Interviewer: The target is a DUF1858 domain-containing protein, possibly a single domain of it: MTVKERKITPDSTIEDIVTRYPDSVDVFFKHGIPAIACGAPIWGTVKENAERYGVKDLDALLDELNAVAEKSGGMFILKIDTNEKEEQDGTEKERP

The starting nanobody, numbered sequentially along its chain, is: QVQLQESGGGLVQAGGSLKLSCTASGLISNINNMGWFRQIARKKREFVASIFLSDGETNYLDSVKGRFIISRDDAKNTLYLQMNSLKPEDTAVYYCAARVVLYSGSSAKKENYWGQGTQVTVSS

Co-folded model of the target and the binder:
Amino acid sequence: MTVKERKITPDSTIEDIVTRYPDSVDVFFKHGIPAIACGAPIWGTVKENAERYGVKDLDALLDELNAVAEKSGGMFILKIDTNEKEEQDGTEKERP
Amino acid sequence: QVQLQESGGGLVQAGGSLKLSCTASGLISNINNMGWFRQIARKKREFVASIFLSDGETNYLDSVKGRFIISRDDAKNTLYLQMNSLKPEDTAVYYCAARVVLYSGSSAKKENYWGQGTQVTVSS
Repeated sequence: MTVKERKITPDSTIEDIVTRYPDSVDVFFKHGIPAIACGAPIWGTVKENAERYGVKDLDALLDELNAVAEKSGGMFILKIDTNEKEEQDGTEKERP
Repeated sequence: QVQLQESGGGLVQAGGSLKLSCTASGLISNINNMGWFRQIARKKREFVASIFLSDGETNYLDSVKGRFIISRDDAKNTLYLQMNSLKPEDTAVYYCAARVVLYSGSSAKKENYWGQGTQVTVSS
């Protein structure tokens, strides 16, 4: 039930989301939430942090978070061919 | 930083069963996801099954659902793959994999670790 049952809800914690789906850190940043601070996930739920940081469109944030979760599917993303070794990760560290 | 060692592969008749093991060692406290991949000769390595260590959620390749069961023994730091109703098409080198997520400053980094692989051969 894709429309009725999101994996990520307003009551999901930032820690659980970023631990399961590290690419979500960039989504949070886009919406003004610093999901990782001082080398650790911030405390609290999506709803609490959306209020704290003044997120303009909570539904858009949740939709984008769930898109990351669907893409990741709980699986490794692995590119393998005869001549390449690649990892996909969230190594971009720009948080100005 | 994480070492993975598979065991339990071998030769089995079609319809038979095998149980693979993968023991993790090193800096294992940061592993967030573990799984099994397989490489059929001259093909790309393909996903077989995975488990999130935080809540035990599992995922399976469609062609193995109902036949393969992934599980974990936390006390032994060991991942298992019970393979039932084996078919010749399941013949492959099976690899254990672990994903580590590390936090640094304001970002997260993913690192993947692989075992050496164990051969499974299913004879018709």

Designer: Every structure and every verdict on binding here comes from computation rather than measurement.

Interviewer: What happens with the nanobody changes Met34 to Thr in CDR1, and Val101 to Met and Ser107 to Ile in CDR3?

Designer: Predicted binding is weaker. Neither this mutant nor the start can be placed reliably on the target, so contacts offer no explanation. The start remains the current lead.

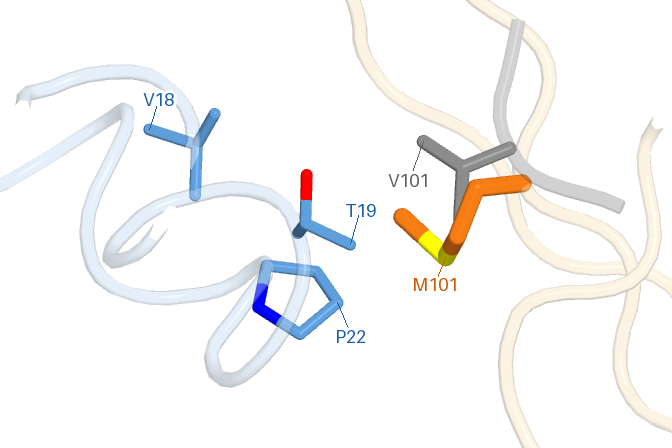
Val101 to Met with target Val18, Thr19 and Pro22, showing the old side chain gray, the new one orange and the target blue. Dashes in these pictures mark polar contacts in a single prediction; only those that persist from model to model count as bonds in the text.

Interviewer: And Tyr103 to Arg, Ser107 to Ala and Lys110 to Arg, all in CDR3?

Designer: That set is expected to hurt and is dropped. It trades an aromatic ring for a positive charge, but with placement still uncertain, the cause is unclear.

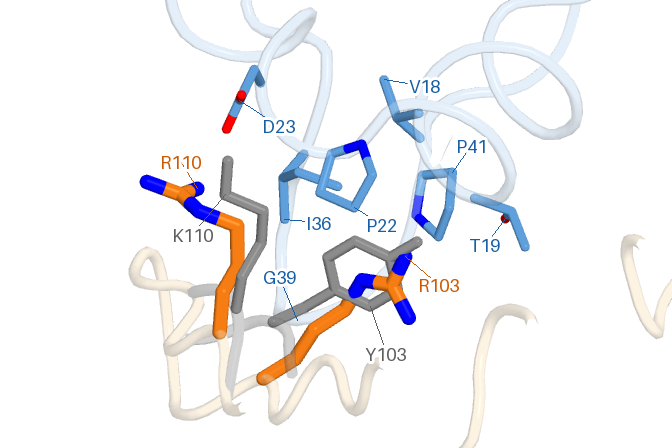
Lys110 to Arg and Tyr103 to Arg with target Val18, Pro22, Asp23 and Ile36.

Interviewer: What about Asn33 to Leu in CDR1, Phe52 to His in CDR2, and Ala98 to Phe and Lys109 to Tyr in CDR3?

Designer: This mutant is less likely to bind, by the model. Again there is no dependable arrangement to interpret, and the start stays.

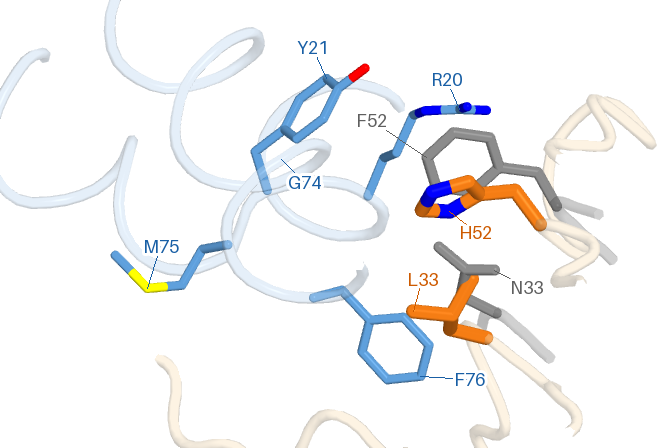
Phe52 to His and Asn33 to Leu with target Arg20, Met75 and Phe76.

Interviewer: Next, Tyr103 to Phe, Ser106 to Tyr and Ser107 to Tyr?

Designer: Predicted binding is stronger, making this the current lead. A definite binding arrangement appears, with Phe103 resting against target Val18, Thr19, Ile36 and Pro41, a largely nonpolar patch that plausibly suits a ring without a hydroxyl. Tyr106 lies against target Arg95, while Tyr107 grazes target Val25, Ile36 and Thr91. The three changes share the credit.

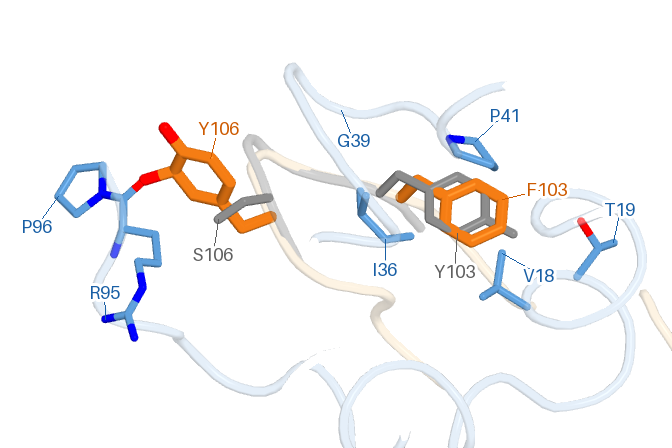
Tyr103 to Phe and Ser106 to Tyr with target Val18, Ile36, Pro41 and Arg95.

Interviewer: How about Asn33 to Ala, Ser54 to Gly in CDR2, and Lys110 to Val?

Designer: They are predicted to be beneficial, and all carry forward. Position 33 moves from target Met75 to Phe76, and 54 gives up a faint contact with target Arg20. Val110 loses lysine's salt bridge to target Asp23 but stays against Pro22, a natural nonpolar partner. As the nanobody shifts, its Arg99 gains hydrogen bonds to the backbone of target Thr19 and Arg20, which may outweigh the losses.

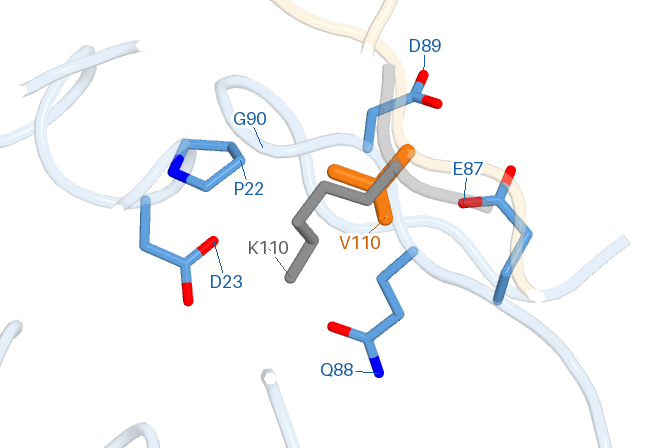
Lys110 to Val with target Pro22, Asp23 and Asp89.

Interviewer: Then Ala33 to Ile, Val110 to Ala and Asn112 to Ile in CDR3?

Designer: The combination is predicted to be deleterious, so the current lead holds. Ile33 still meets target Phe76 and Ile112 finds target Leu78, but the shorter Ala110 only brushes target Pro22. The nanobody's Arg99 also loses a hydrogen bond to the backbone of target Met75. Either loss could contribute.

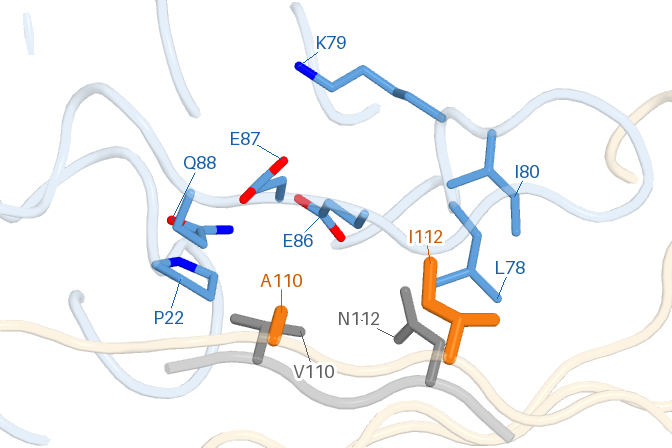
Asn112 to Ile and Val110 to Ala with target Pro22, Leu78 and Lys79.

Interviewer: What of Gly35 to Asn in CDR1, with Val100 to Gly, Val101 to Leu and Asn112 to Ile?

Designer: This one is more likely to bind, by the model, and becomes the current lead. The longer Leu101 reaches target Thr19 as well as Pro22. Asn35 hydrogen-bonds to the backbone of target Met75, and both it and Ile112 settle against target Ile77, where their predecessors made only glancing contacts nearby. Position 100 has no steady partner either way. The added nonpolar contact may compensate for a salt bridge lost between nanobody Glu57 and target Lys7.

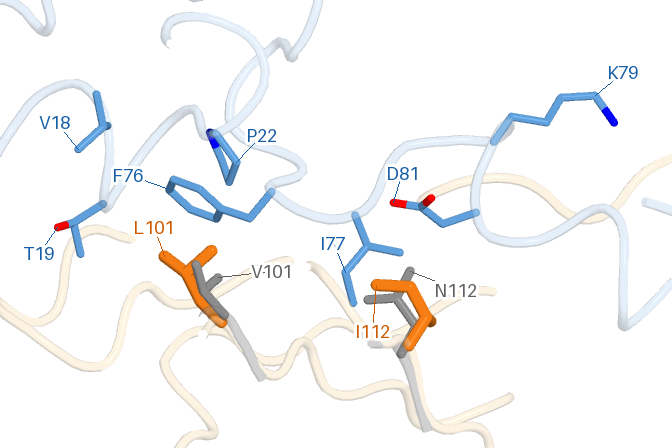
Val101 to Leu and Asn112 to Ile with target Thr19, Pro22 and Ile77.

Interviewer: Now Phe52 to Ile, Arg99 to Tyr and Leu101 to Phe?

Designer: Predicted binding is much weaker, and the mutant is discarded. It no longer docks reliably. All three original residues touched target Thr19, and Arg99 hydrogen-bonded to the backbone of target Thr19, Arg20 and Phe76. Tyrosine probably cannot reproduce that network, though the other changes may matter too.

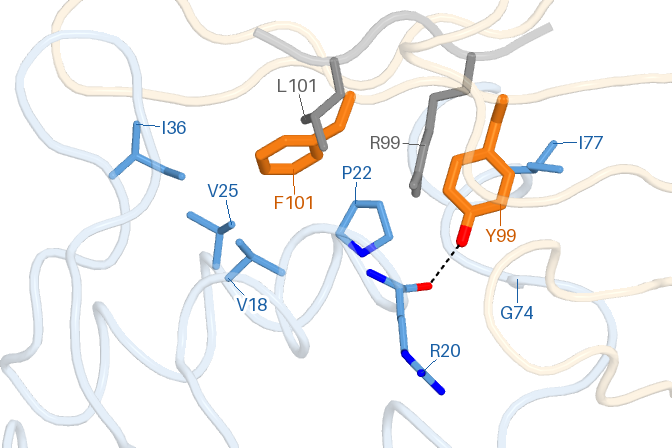
Arg99 to Tyr and Leu101 to Phe with target Val18, Arg20, Pro22 and Ile77.

Interviewer: And Asn32 to Leu in CDR1, Phe103 to Ser and Tyr106 to Trp?

Designer: These are expected to hurt badly, so none is kept. Placement becomes uncertain. Leucine's side chain cannot replace Asn32's hydrogen bond to the backbone of target Thr19, and serine is too small to cover target Val18, Ile36 and Pro41 as Phe103 did. Tyr106's contact with target Ala37 is also in doubt.

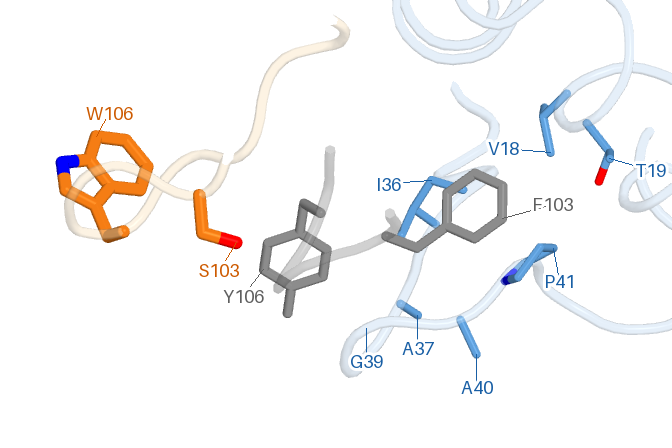
Phe103 to Ser and Tyr106 to Trp, overlaid on the earlier design's pose, with target Val18, Ile36, Ala37 and Pro41.

Interviewer: What about Ser50 to Leu and Glu57 to Phe in CDR2, plus Phe103 to Ile and Ile112 to Glu?

Designer: By the model, binding is far less likely, and the current lead stands. Leu50 loses serine's hydrogen bond to the backbone of target Gly74, and Phe57 forfeits salt bridges with target Arg6 and Arg20. Ile103 stays near target Ile36 and Pro41 but misses Val18, while charged Glu112 leaves target Ile77. Each is a plausible cost.

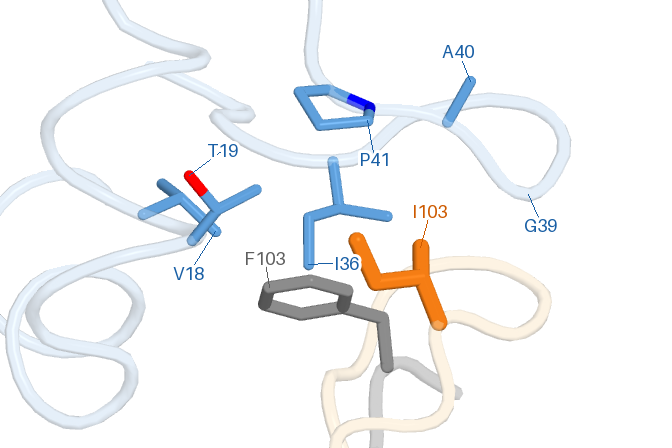
Phe103 to Ile with target Val18, Ile36 and Pro41.

Interviewer: How do Phe52 to Trp, Arg99 to Asp and Ser104 to Thr in CDR3 fare?

Designer: They are predicted to be strongly deleterious and are left behind. Trp52 keeps target Thr19, Arg20 and Phe76 as partners, and position 104 still just skims target Gly39. Asp99, however, loses all of arginine's backbone hydrogen bonds. It is the likeliest cause, since a short carboxylate cannot donate to backbone carbonyls. Nanobody Glu57 also parts from target Arg6.

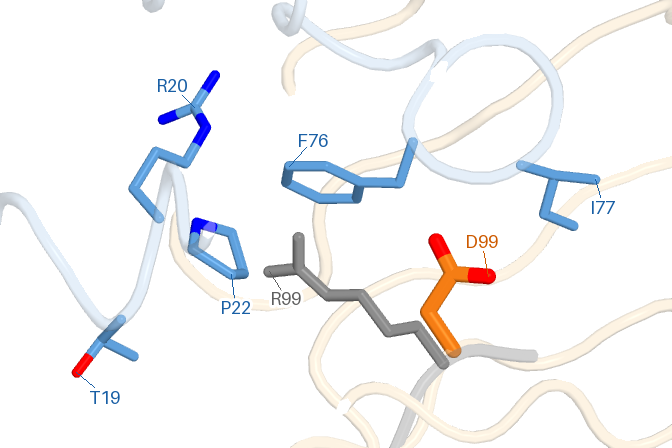
Arg99 to Asp with target Thr19, Arg20 and Phe76.

Interviewer: Next, Asp55 to Gly and Asn59 to Asp in CDR2, with Phe103 to Tyr?

Designer: Predicted binding is far weaker, so the current lead is unchanged. Gly55 gives up a salt bridge with target Arg20, and Asp59 loses asparagine's hydrogen bond to the backbone of target Gly74. Tyr103 retains target Ile36 and Pro41 but loses Val18, perhaps because its hydroxyl suits that spot poorly.

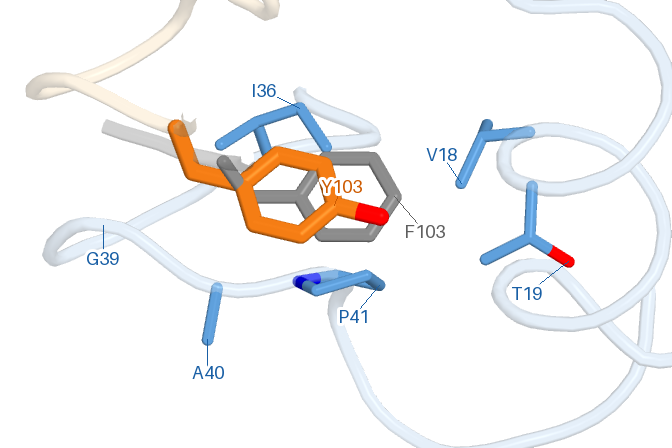
Phe103 to Tyr with target Val18, Ile36 and Pro41.

Interviewer: And Phe52 to Ala, Phe103 to Trp and Tyr106 to Val?

Designer: This mutant is much less likely to bind, by the model, and is set aside. No trustworthy arrangement remains. Alanine removes the ring that lay across target Thr19, Arg20 and Phe76, and valine removes the one beside target Ala37. Trp103's own effect cannot be separated out.

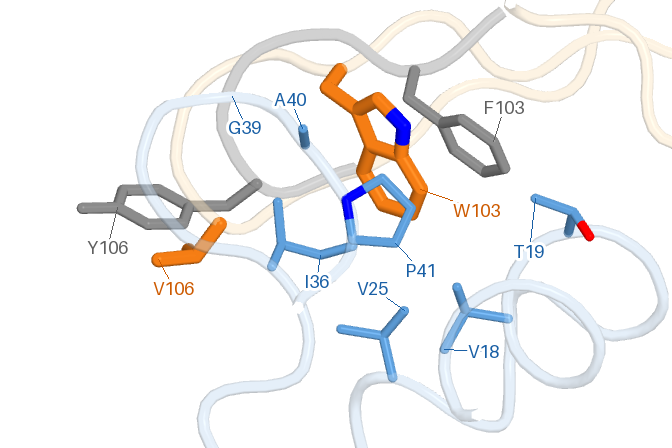
Phe103 to Trp and Tyr106 to Val with target Val18, Ile36 and Pro41.

Interviewer: What about Phe103 to Pro, Tyr106 to Lys and Tyr107 to Leu?

Designer: That is expected to hurt greatly, and the current lead stays. The model cannot settle on a placement. CDR3 loses the rings that met target Val18, Ile36, Ala37 and Pro41, and proline may also distort the loop.

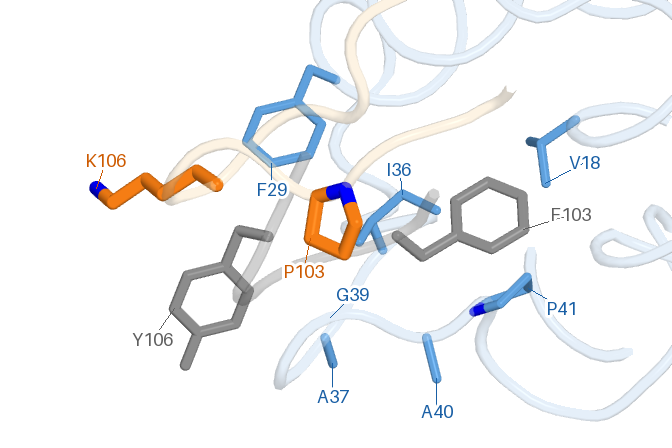
Phe103 to Pro and Tyr106 to Lys with target Val18, Ile36, Ala37 and Pro41.

Interviewer: Then Ile28 to Thr in CDR1, Asn35 back to Gly, and Phe52 to Tyr?

Designer: Predicted binding is stronger, and this becomes the current lead. Tyr52 keeps a ring against target Thr19 and Arg20, exchanging Phe76 for Met75. Gly35 surrenders asparagine's hydrogen bond to target Met75, and position 28 has no steady contact before or after. The nanobody shifts, bringing its Ala33 against target Met75 and its Phe37 against target Phe76. That rearrangement may help, but the contacts give no clear explanation.

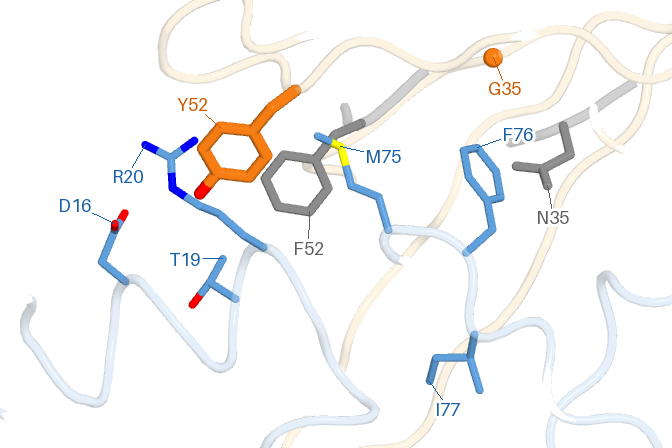
Phe52 to Tyr and Asn35 to Gly with target Thr19, Arg20, Met75 and Phe76.

Interviewer: How about Gly35 to Arg, Tyr106 to Asp and Ile112 to Gln?

Designer: They are predicted to be deleterious and are not kept. Arg35 reaches target Met75, and position 106 remains peripheral. Polar Gln112 loses isoleucine's contact with target Phe76, as does nanobody Ser50, suggesting poorer burial of that ring.

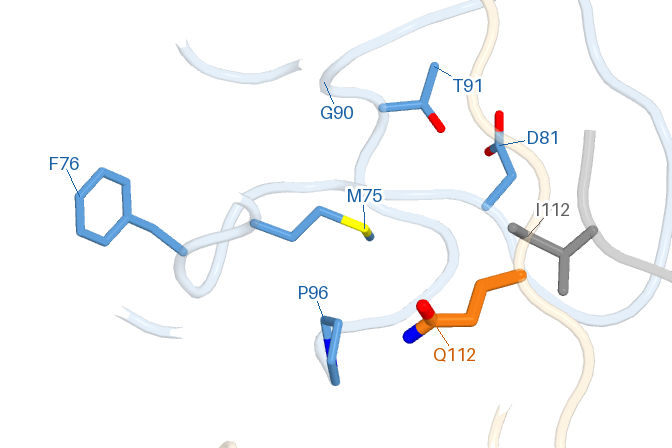
Ile112 to Gln with target Met75 and Phe76.

Interviewer: And Ala98 to Phe, Phe103 to Trp and Gly105 to Ala, within CDR3?

Designer: The model makes this one less likely to bind, so the current lead holds. Trp103 adds contacts with target Thr19 and Ala40, Ala105 keeps the backbone hydrogen bonds to target Cys38 and Gly39, and position 98 still only grazes target Phe76. The extra bulk may displace the nanobody, whose Asn32 and Ala33 lose their fit against target Thr19 and Met75.

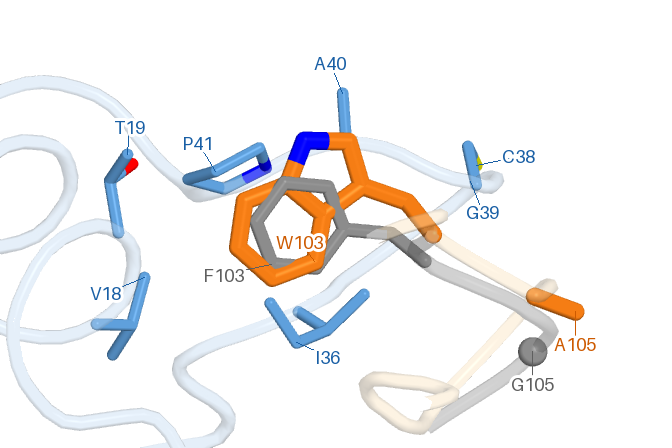
Phe103 to Trp and Gly105 to Ala with target Val18, Ile36, Cys38 and Gly39.

Interviewer: What happens with Ala33 to Tyr, Glu57 to Thr and Arg99 to Ile?

Designer: Predicted binding is much weaker, and the mutant is dropped. Tyr33 leaves target Met75 and hydrogen-bonds to the backbone of target Arg20. That apparently cannot offset Thr57 losing salt bridges to target Lys7 and Arg20 and a hydrogen bond to Tyr21, or Ile99 losing arginine's whole backbone network.

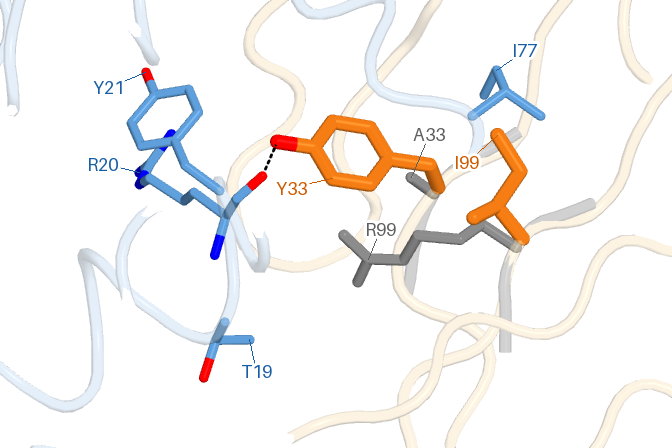
Arg99 to Ile and Ala33 to Tyr, with the old binder overlaid on the new pose, beside target Thr19, Arg20 and Tyr21.

Interviewer: And Asn32 to Ser, Tyr52 to Asp and Ser104 to Tyr?

Designer: These are expected to hurt and are not adopted. Asp52 forms a salt bridge with target Arg20 but loses Thr19, which the shorter Ser32 now only brushes. Position 104 remains marginal at target Gly39. Covering target Thr19 may be worth more than another charge pair.

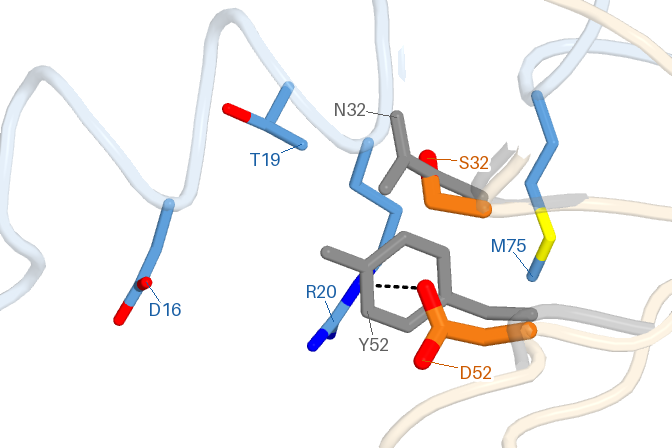
Tyr52 to Asp and Asn32 to Ser with target Thr19, Arg20 and Met75.

Interviewer: Which design comes out best overall?

Designer: The mutant that brought in Thr28 and Tyr52 and restored Gly35. Its predicted binding is far stronger than the start's, with a confidently modelled interface. Its sequence is: QVQLQESGGGLVQAGGSLKLSCTASGLTSNINAMGWFRQIARKKREFVASIYLGDGETNYLDSVKGRFIISRDDAKNTLYLQMNSLKPEDTAVYYCAARGLLFSGYYAKVEIYWGQGTQVTVSS

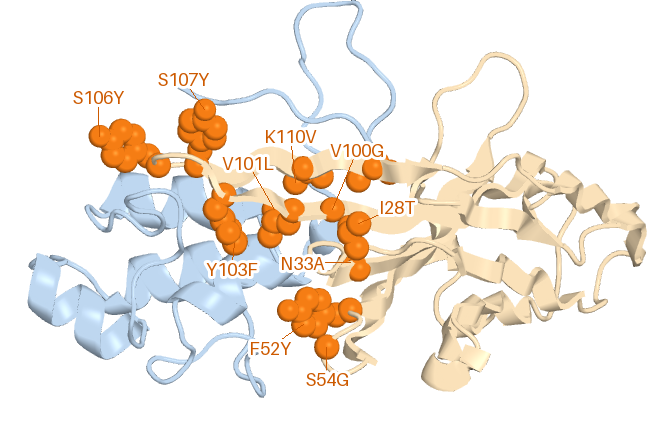
The whole final complex, with the target pale blue, the nanobody pale orange and side chains differing from the start as orange spheres.

Interviewer: What does this target want from a binder?

Designer: Every change came in a group, so individual preferences are inferences. In CDR3, the predictions favor Arg99 donating hydrogen bonds to the backbone of target Thr19, Arg20 and Met75, and Phe103 covering target Val18, Ile36 and Pro41. Beside it, nanobody Gly105 pairs backbone to backbone with target Cys38 and Gly39. Medium-sized nonpolar side chains suit 101, 110 and 112, against target Pro22, Ile77 and Phe76, with framework Phe37 also meeting Phe76.

In CDR2, they favor Tyr or Phe at 52 over target Thr19 and Arg20, acids at 55 and 57 facing target Arg20 and, for 57, Lys7, and Asn59 bonding to the target backbone. Small residues suit CDR1 positions 33 and 35.

The changes to avoid, by these predictions, are replacing Arg99 or Phe103, removing the CDR2 acids or the ring at 52, and putting a polar side chain at 112.